# Side-chain substitutions in a nanobody directed against a bacterial plasmid stabilization protein

Target, a bacterial plasmid stabilization protein: MAKYRVAFSDRAKKEMLSLSEETFNRIAEGCKRLEENPIPDGKHIKKLKGYESLFRLRVGDYRIVFHWKGSEVNIATILTRQDFGKKY

Starting nanobody (VHH): QVQLVESGGGLVQAGGSLRLSCAASGLTVSDNILGWFRQAPGKEREFVAAIYPSGSTYYADSVKGRFTISRDNSKNTQYLQMNSLKPEDTAVYYCAALRVSYSGGLSLSLYWGQGTQVTVSS

Predicted structure:
Amino acid sequence: MAKYRVAFSDRAKKEMLSLSEETFNRIAEGCKRLEENPIPDGKHIKKLKGYESLFRLRVGDYRIVFHWKGSEVNIATILTRQDFGKKY
Amino acid sequence: QVQLVESGGGLVQAGGSLRLSCAASGLTVSDNILGWFRQAPGKEREFVAAIYPSGSTYYADSVKGRFTISRDNSKNTQYLQMNSLKPEDTAVYYCAALRVSYSGGLSLSLYWGQGTQVTVSS
């Protein structure tokens, strides 16, 4: 039984639809792990400085930005490392 | 087994119209996020349009006002109506589906069709 519900924004869904099969599978597996543990570890999951309740999950060259409040994890956007660095 | 099969591609003169179809089996089109992508020779695949279970639609800027995505739930098929076609619309068009399921935990699956060629002559 999952501890957290992981939901996807419309933007994140569109971004997921655009991924190669290999990248999709890796990111999907990463998102599944958030069902059990979204807690920052300073490595794979970090809280984003200057934002309320915003975090990122690292999967290879991708950064998955999510809001976490209570038992809800909401995937906001999926960015390359380069695009993530430009925006955050 | 999920299958997406595109049809309706062909050769058309600039200014003309085509309707692409994507028949689905193994998934229900009304329950899933559906989309169309296209890829011209030597270029990266690009987003064209998407339709969500809610009925909300999204389009690439290059096709807004000319293309319409829709679905027919009774035929389990999605469509791309392409009007006012231009030579730069020439590409292989792929339909796609993203399934997000919470039965037994989060499950994500991405499906692609084999593509249908659209060629727009000047």

The site was largely helical. It comprised a hydrophobic surface formed by target F8, M16, L17, F24 and A28, a strand running from R5 to F8, and a charged patch of D10, K13 and K14. In the starting design, the nanobody's CDR3 covered the hydrophobic surface and reached the strand. Binder I33 in CDR1 and Y52 in CDR2 met the charged patch, while framework residues F37 and F47 lay against target L17, S18 and K14.

Residues are numbered sequentially along each chain, not by an antibody scheme. All structures and effects on binding were computed, and none was measured. Each design was made from, and compared with, the best one up to that point, called the current lead. Substitutions always refer to the binder.

## CDR3 and the hydrophobic surface

The first design combined A97S with L110R, and predicted affinity increased. Position 97 only grazed target L17 as either alanine or serine. R110 kept the leucine's contacts with target L17 and F24, and added hydrogen bonds to the backbone of M16, L17, L19 and S20 and a salt bridge to E21. Arginine plausibly suited this spot because its aliphatic stem can cover nonpolar residues while its guanidinium group reaches carbonyls exposed where a helix ends. Both substitutions were carried forward, although this design did not separate their contributions.

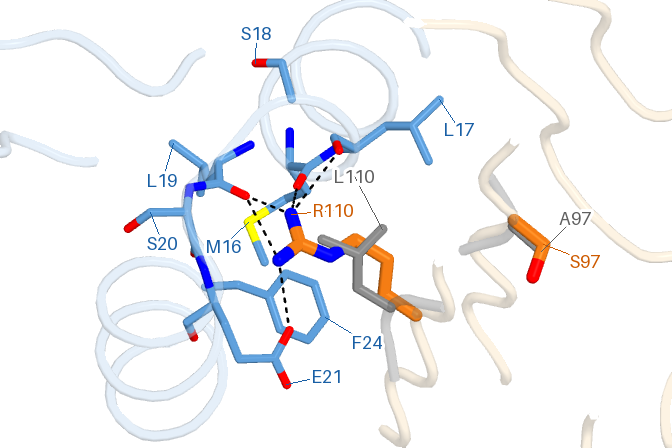
L110R and A97S beside target M16, L17, E21 and F24, with old side chains in gray, new ones in orange and target residues in blue. The close-ups each come from a single predicted structure, whose polar contacts are dashed; the text follows the consensus of the predictions, so the two can differ.

V100S ranked far worse than the current lead. Valine had rested against target F8, whereas serine made no lasting contact. Hydrogen bonds from binder Y52 and R110 to the backbone of target D10 and M16, respectively, also disappeared. Nonpolar cover over F8 therefore seemed to help seat the wider interface.

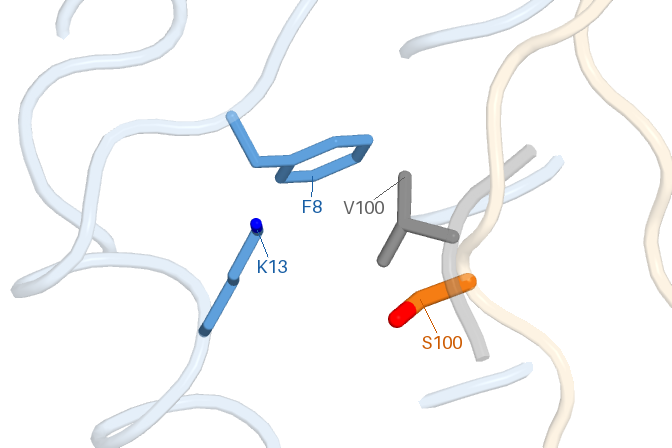
V100S with target F8 and K13.

A design carrying G35K, L106R and L108E was predicted to bind much more weakly, and it could not be placed reliably on the target. In the lead, G35 had only brushed target L17, but L106 had nestled among V6, F8, C31, K32 and E35, and L108 against F8, M16 and A28. Burying charges in these largely nonpolar spaces was a likely cause, though no single substitution could be blamed.

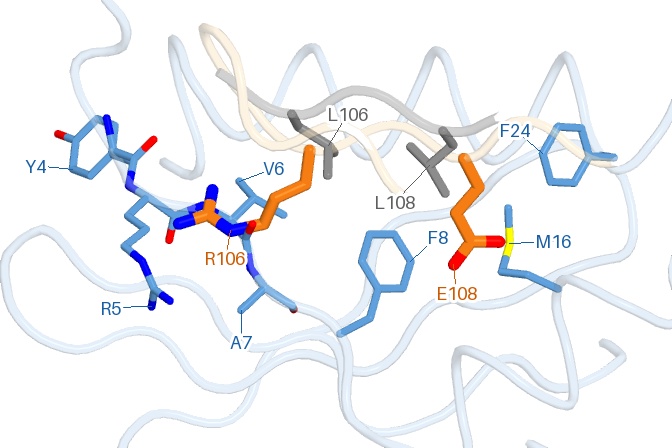
L106R and L108E, overlaid on the lead's pose, near target V6, F8, M16 and F24.

Together, L34F, L98D and R110M underperformed severely in silico. No dependable model of the complex emerged, leaving only the old contacts as a guide. L34 had been marginal to the interface, whereas L98 had touched target K13, L17 and F24. Aspartate would bring a charge to that nonpolar contact, and methionine could not reproduce the hydrogen bonds of R110.

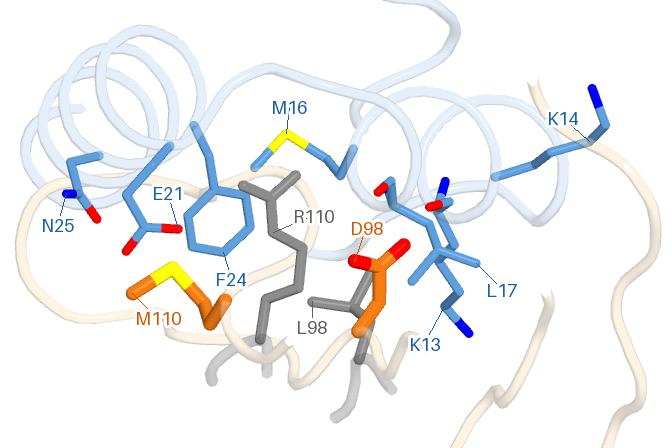
R110M and L98D, superimposed on the lead's pose, with target K13, L17, E21 and F24.

## CDR1, CDR2 and the adjoining CDR3 contacts

With N32D alone, the design ranked better. Neither asparagine nor aspartate contacted the target consistently, although neighbouring binder I33 gained a contact with target K14. A negative charge near K13 and K14 may have been favorable at a distance, but direct contacts did not explain the gain. D32 became part of the current lead.

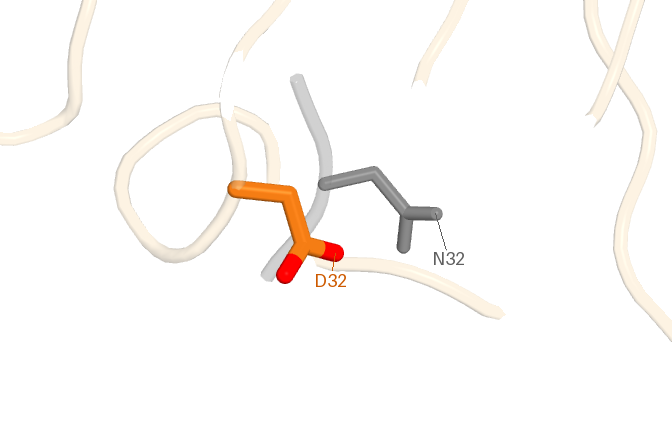
N32D, with no target residue close enough to be drawn.

The combination of I33V, L108F and R110T sharply decreased predicted affinity and left the binding mode uncertain. Valine shortened a side chain that had met target K13 and K14, and phenylalanine enlarged one fitted among F8, M16, F24 and A28. Threonine was probably too short to reach the backbone groups held by R110. Any of these could have contributed.

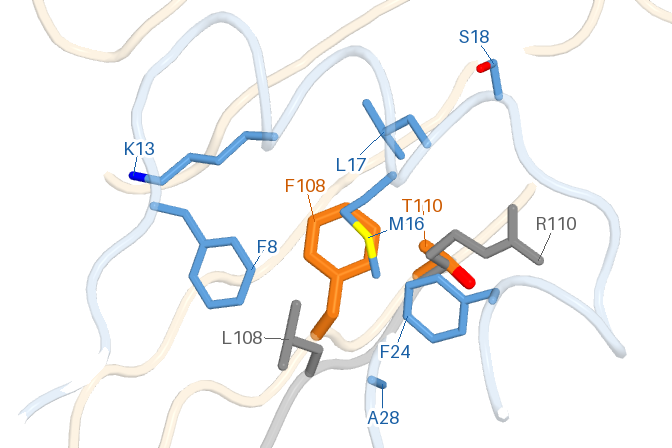
R110T and L108F, placed on the lead's pose, with target F8, M16, L17, F24 and A28.

Y52F with G105F was predicted to be tolerated, ranking about level with the current lead. F52 lost the hydrogen bond to the target D10 backbone but lay against D10 and K14. F105 reached target M1 and A2, binder G104 formed a backbone hydrogen bond with A2, and V100 met target K13. In exchange, binder Y102 lost its hold on target V6, and I33 its contact with K14. Gains and losses appeared to cancel, and neither substitution was kept.

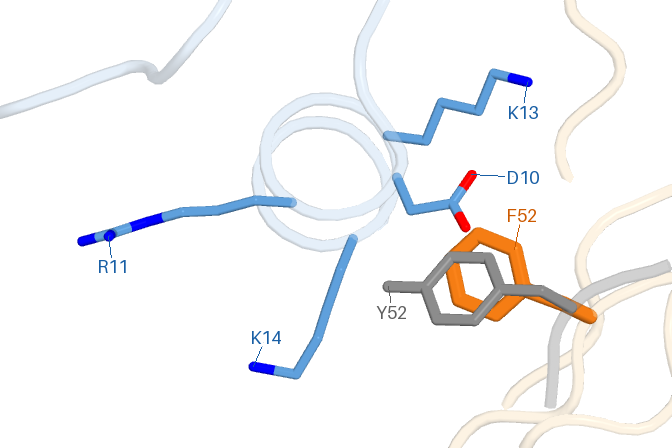
Y52F beside target D10, R11, K13 and K14.

On its own, I33V was predicted to bind more weakly. Isoleucine had spanned target K13 and K14, whereas valine reached only K13. The methylene groups of lysine offer a nonpolar surface, and the extra carbon of isoleucine apparently helped to cover it.

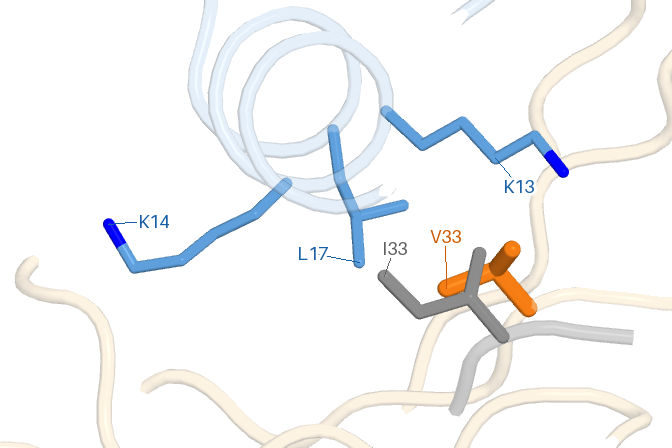
I33V with target K13, K14 and L17.

The next design introduced I33E, L98V and Y102E, and ranked far worse. E33 still lay against both target lysines but formed no salt bridge. V98 retained target L17 while losing K13 and F24. E102 touched only A7, giving up the tyrosine's contacts with R5 and V6 and its hydrogen bond to the V6 backbone. A new contact between binder V100 and target K13 evidently did not compensate for the thinner packing.

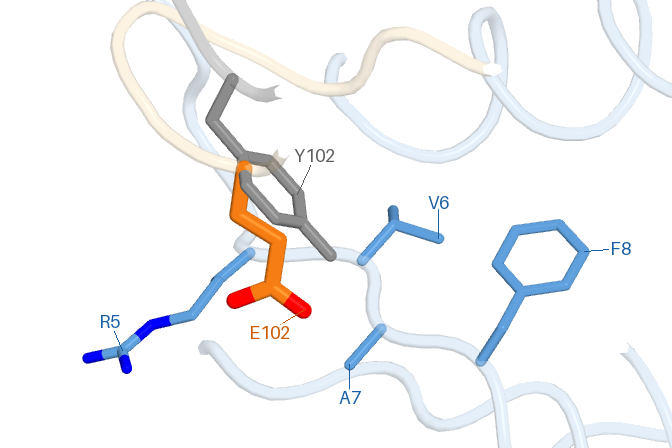
Y102E alongside target R5, V6, A7 and F8.

Pairing Y52R with A96M lowered predicted affinity. R52 traded the hydrogen bond to the target D10 backbone for a salt bridge with that residue, and M96 met L17 more fully than alanine had. Binder V100 and Y102 also gained contacts. However, binder I33 and F47 both lost target K14, and L98 lost K13. The new interactions may have been worth less than the packing around the lysines that they replaced.

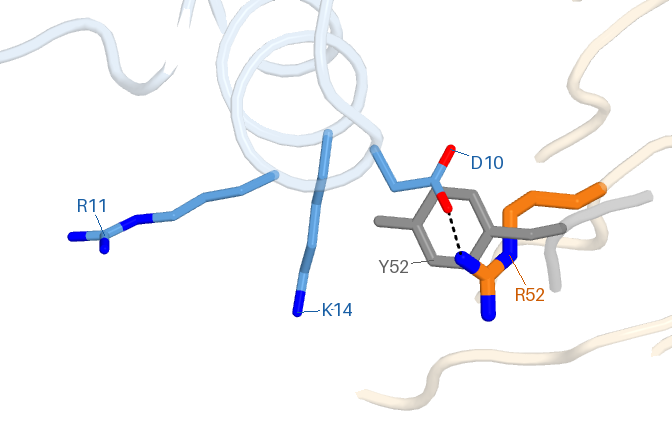
Y52R near target D10, R11 and K14.

## The two ends of the target helix, around D10 and L17

S103R, S109T and R110L were jointly predicted to be highly damaging, and the modelled placement was unreliable. S103 had made no persistent contact, and S109 had only skimmed target F24. Loss of the R110 hydrogen bonds was thus the most obvious explanation, though effects of the other substitutions on the loop could not be excluded.

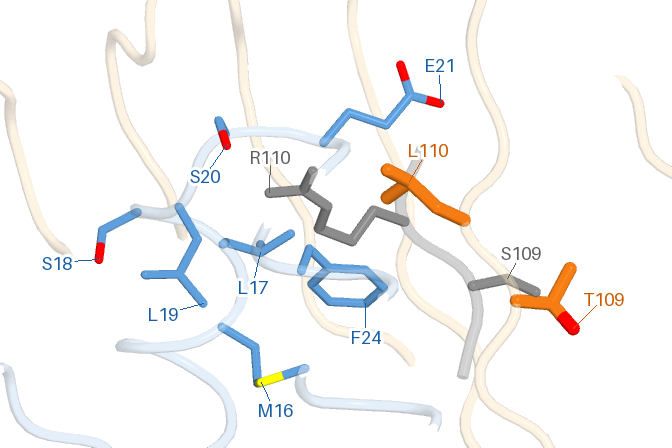
R110L and S109T with target residues M16 to E21 and F24.

Y52F, this time alone, underperformed the current lead in silico. The ring lay against target D10 and K13, but without the hydroxyl it made no hydrogen bond to the D10 backbone, and binder I33 again lost K14. This suggested that G105F had offset a real cost in the earlier pairing.

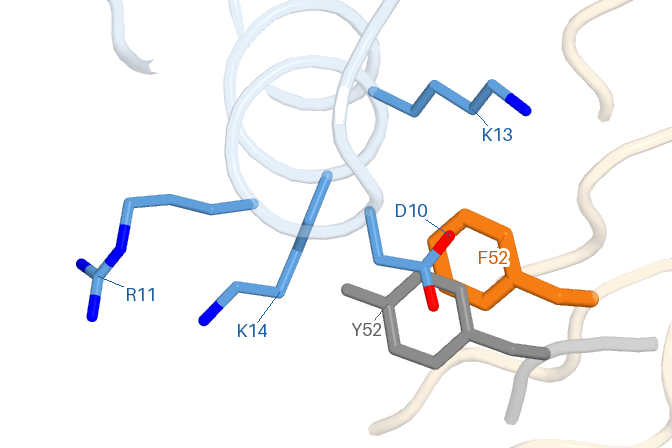
Y52F among target D10, R11, K13 and K14.

Predicted affinity fell steeply when I33H was combined with R110F. No trustworthy structure was obtained from which to read new contacts. Phenylalanine might have covered target L17 and F24, but its side chain could donate no hydrogen bonds, and histidine may have fitted the lysine stems less well than isoleucine.

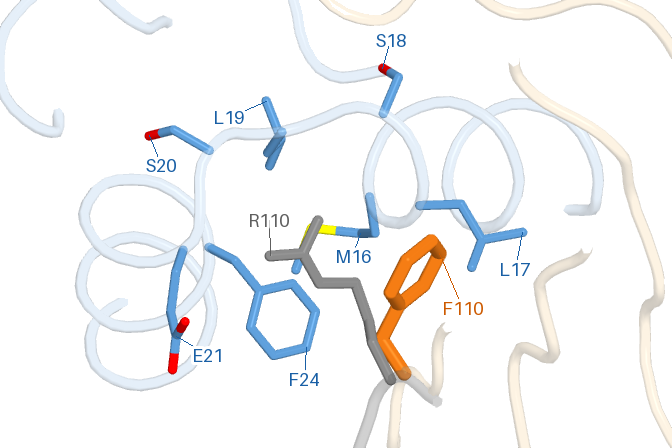
R110F, overlaid on the lead's pose, with target residues M16 to E21 and F24.

The single substitution R110I ranked far worse and yielded no well-defined binding mode. Here the loss could be assigned to position 110 alone. A branched hydrophobic side chain did not replace arginine, which supported the inference that the hydrogen bonds to the backbone of target M16, L17, L19 and S20 anchored the nanobody.

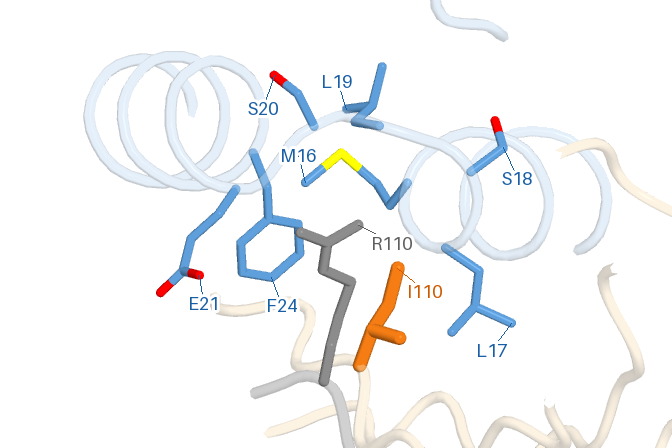
R110I, superimposed on the lead's pose, near target M16, L17, L19, S20 and F24.

R110P was predicted to bind far more weakly. Proline kept only the contact with target F24, and the nanobody shifted on the site. Binder I33 lost target K14, L108 lost M16, and Y102 lost its hydrogen bond to V6. Besides removing the arginine's hydrogen bonds, the constrained backbone of proline may have distorted CDR3.

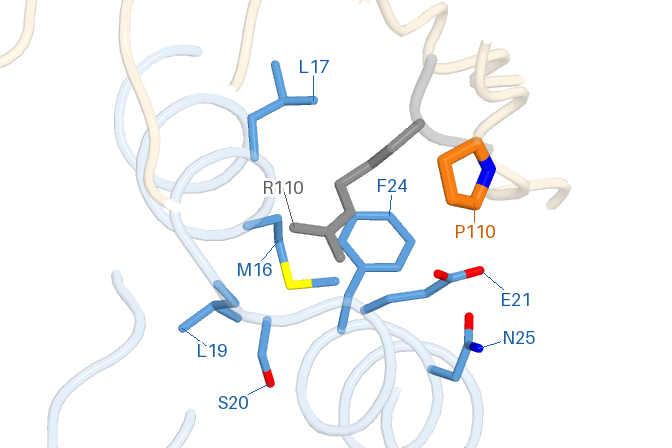
R110P with target M16, L17, E21, F24 and N25.

## The polar rim of the site

A design with D31T, P53F and Y58E outperformed the current lead in silico. Positions 31 and 53 had no stable contact before or after. E58 preserved the tyrosine's packing against target K14 and added a salt bridge to it, while binder D32 now lay against K13 and formed a salt bridge there. Better charge complementarity was a reasonable explanation, but none of the substitutions was tested alone. All three were carried forward.

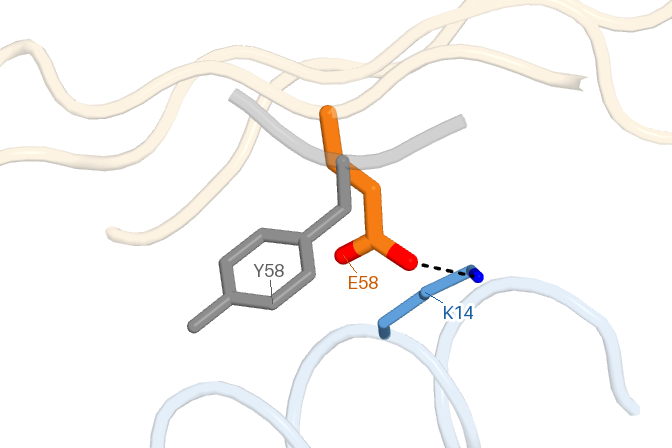
Y58E beside target K14.

D32F together with R110L greatly decreased predicted affinity. F32 lost both the packing and the salt bridge with target K13. L110 still covered L17 and F24 but lacked the hydrogen bonds to the target backbone and the salt bridge to E21. Nonpolar contact alone again seemed insufficient, although the two losses could not be apportioned.

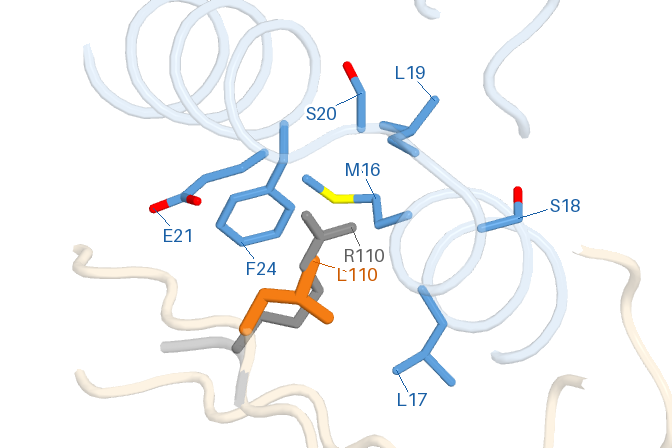
R110L near target M16, L17, L19, E21 and F24.

## The interface as a whole

The best design carried D31T, N32D, P53F, Y58E, A97S and L110R. It ranked far better than the starting nanobody, and its interface was predicted with confidence.

Best design: QVQLVESGGGLVQAGGSLRLSCAASGLTVSTDILGWFRQAPGKEREFVAAIYFSGSTEYADSVKGRFTISRDNSKNTQYLQMNSLKPEDTAVYYCASLRVSYSGGLSLSRYWGQGTQVTVSS

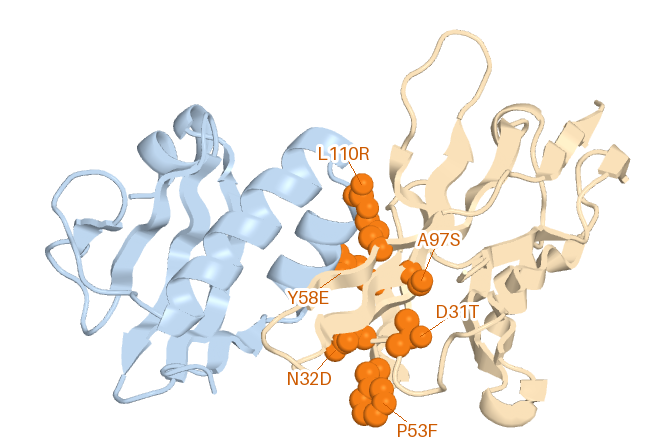
The whole complex, with the target in pale blue, the binder in pale orange and the side chains that differ from the start as orange spheres.

The predictions favored a hydrophobic CDR3 bordered by specific polar contacts. The best-supported preference was for arginine at binder position 110, covering target L17 and F24 while hydrogen bonding to the nearby backbone. Its salt bridge to E21 was not present in every lead and appeared secondary. Binder L98, V100, L106 and L108 supplied nonpolar cover around target F8 and F24, Y102 held the strand at V6, and F37 and F47 lay along the helix. Of these, only V100 was tested in isolation.

At the charged patch, the models favored isoleucine over valine at binder position 33, tyrosine over phenylalanine at 52, and acidic residues at 32 and probably 58, facing target K13 and K14. They argued against replacing R110, placing small polar or charged side chains at the nonpolar CDR3 positions, and gaining new contacts at the expense of the packing around the two target lysines.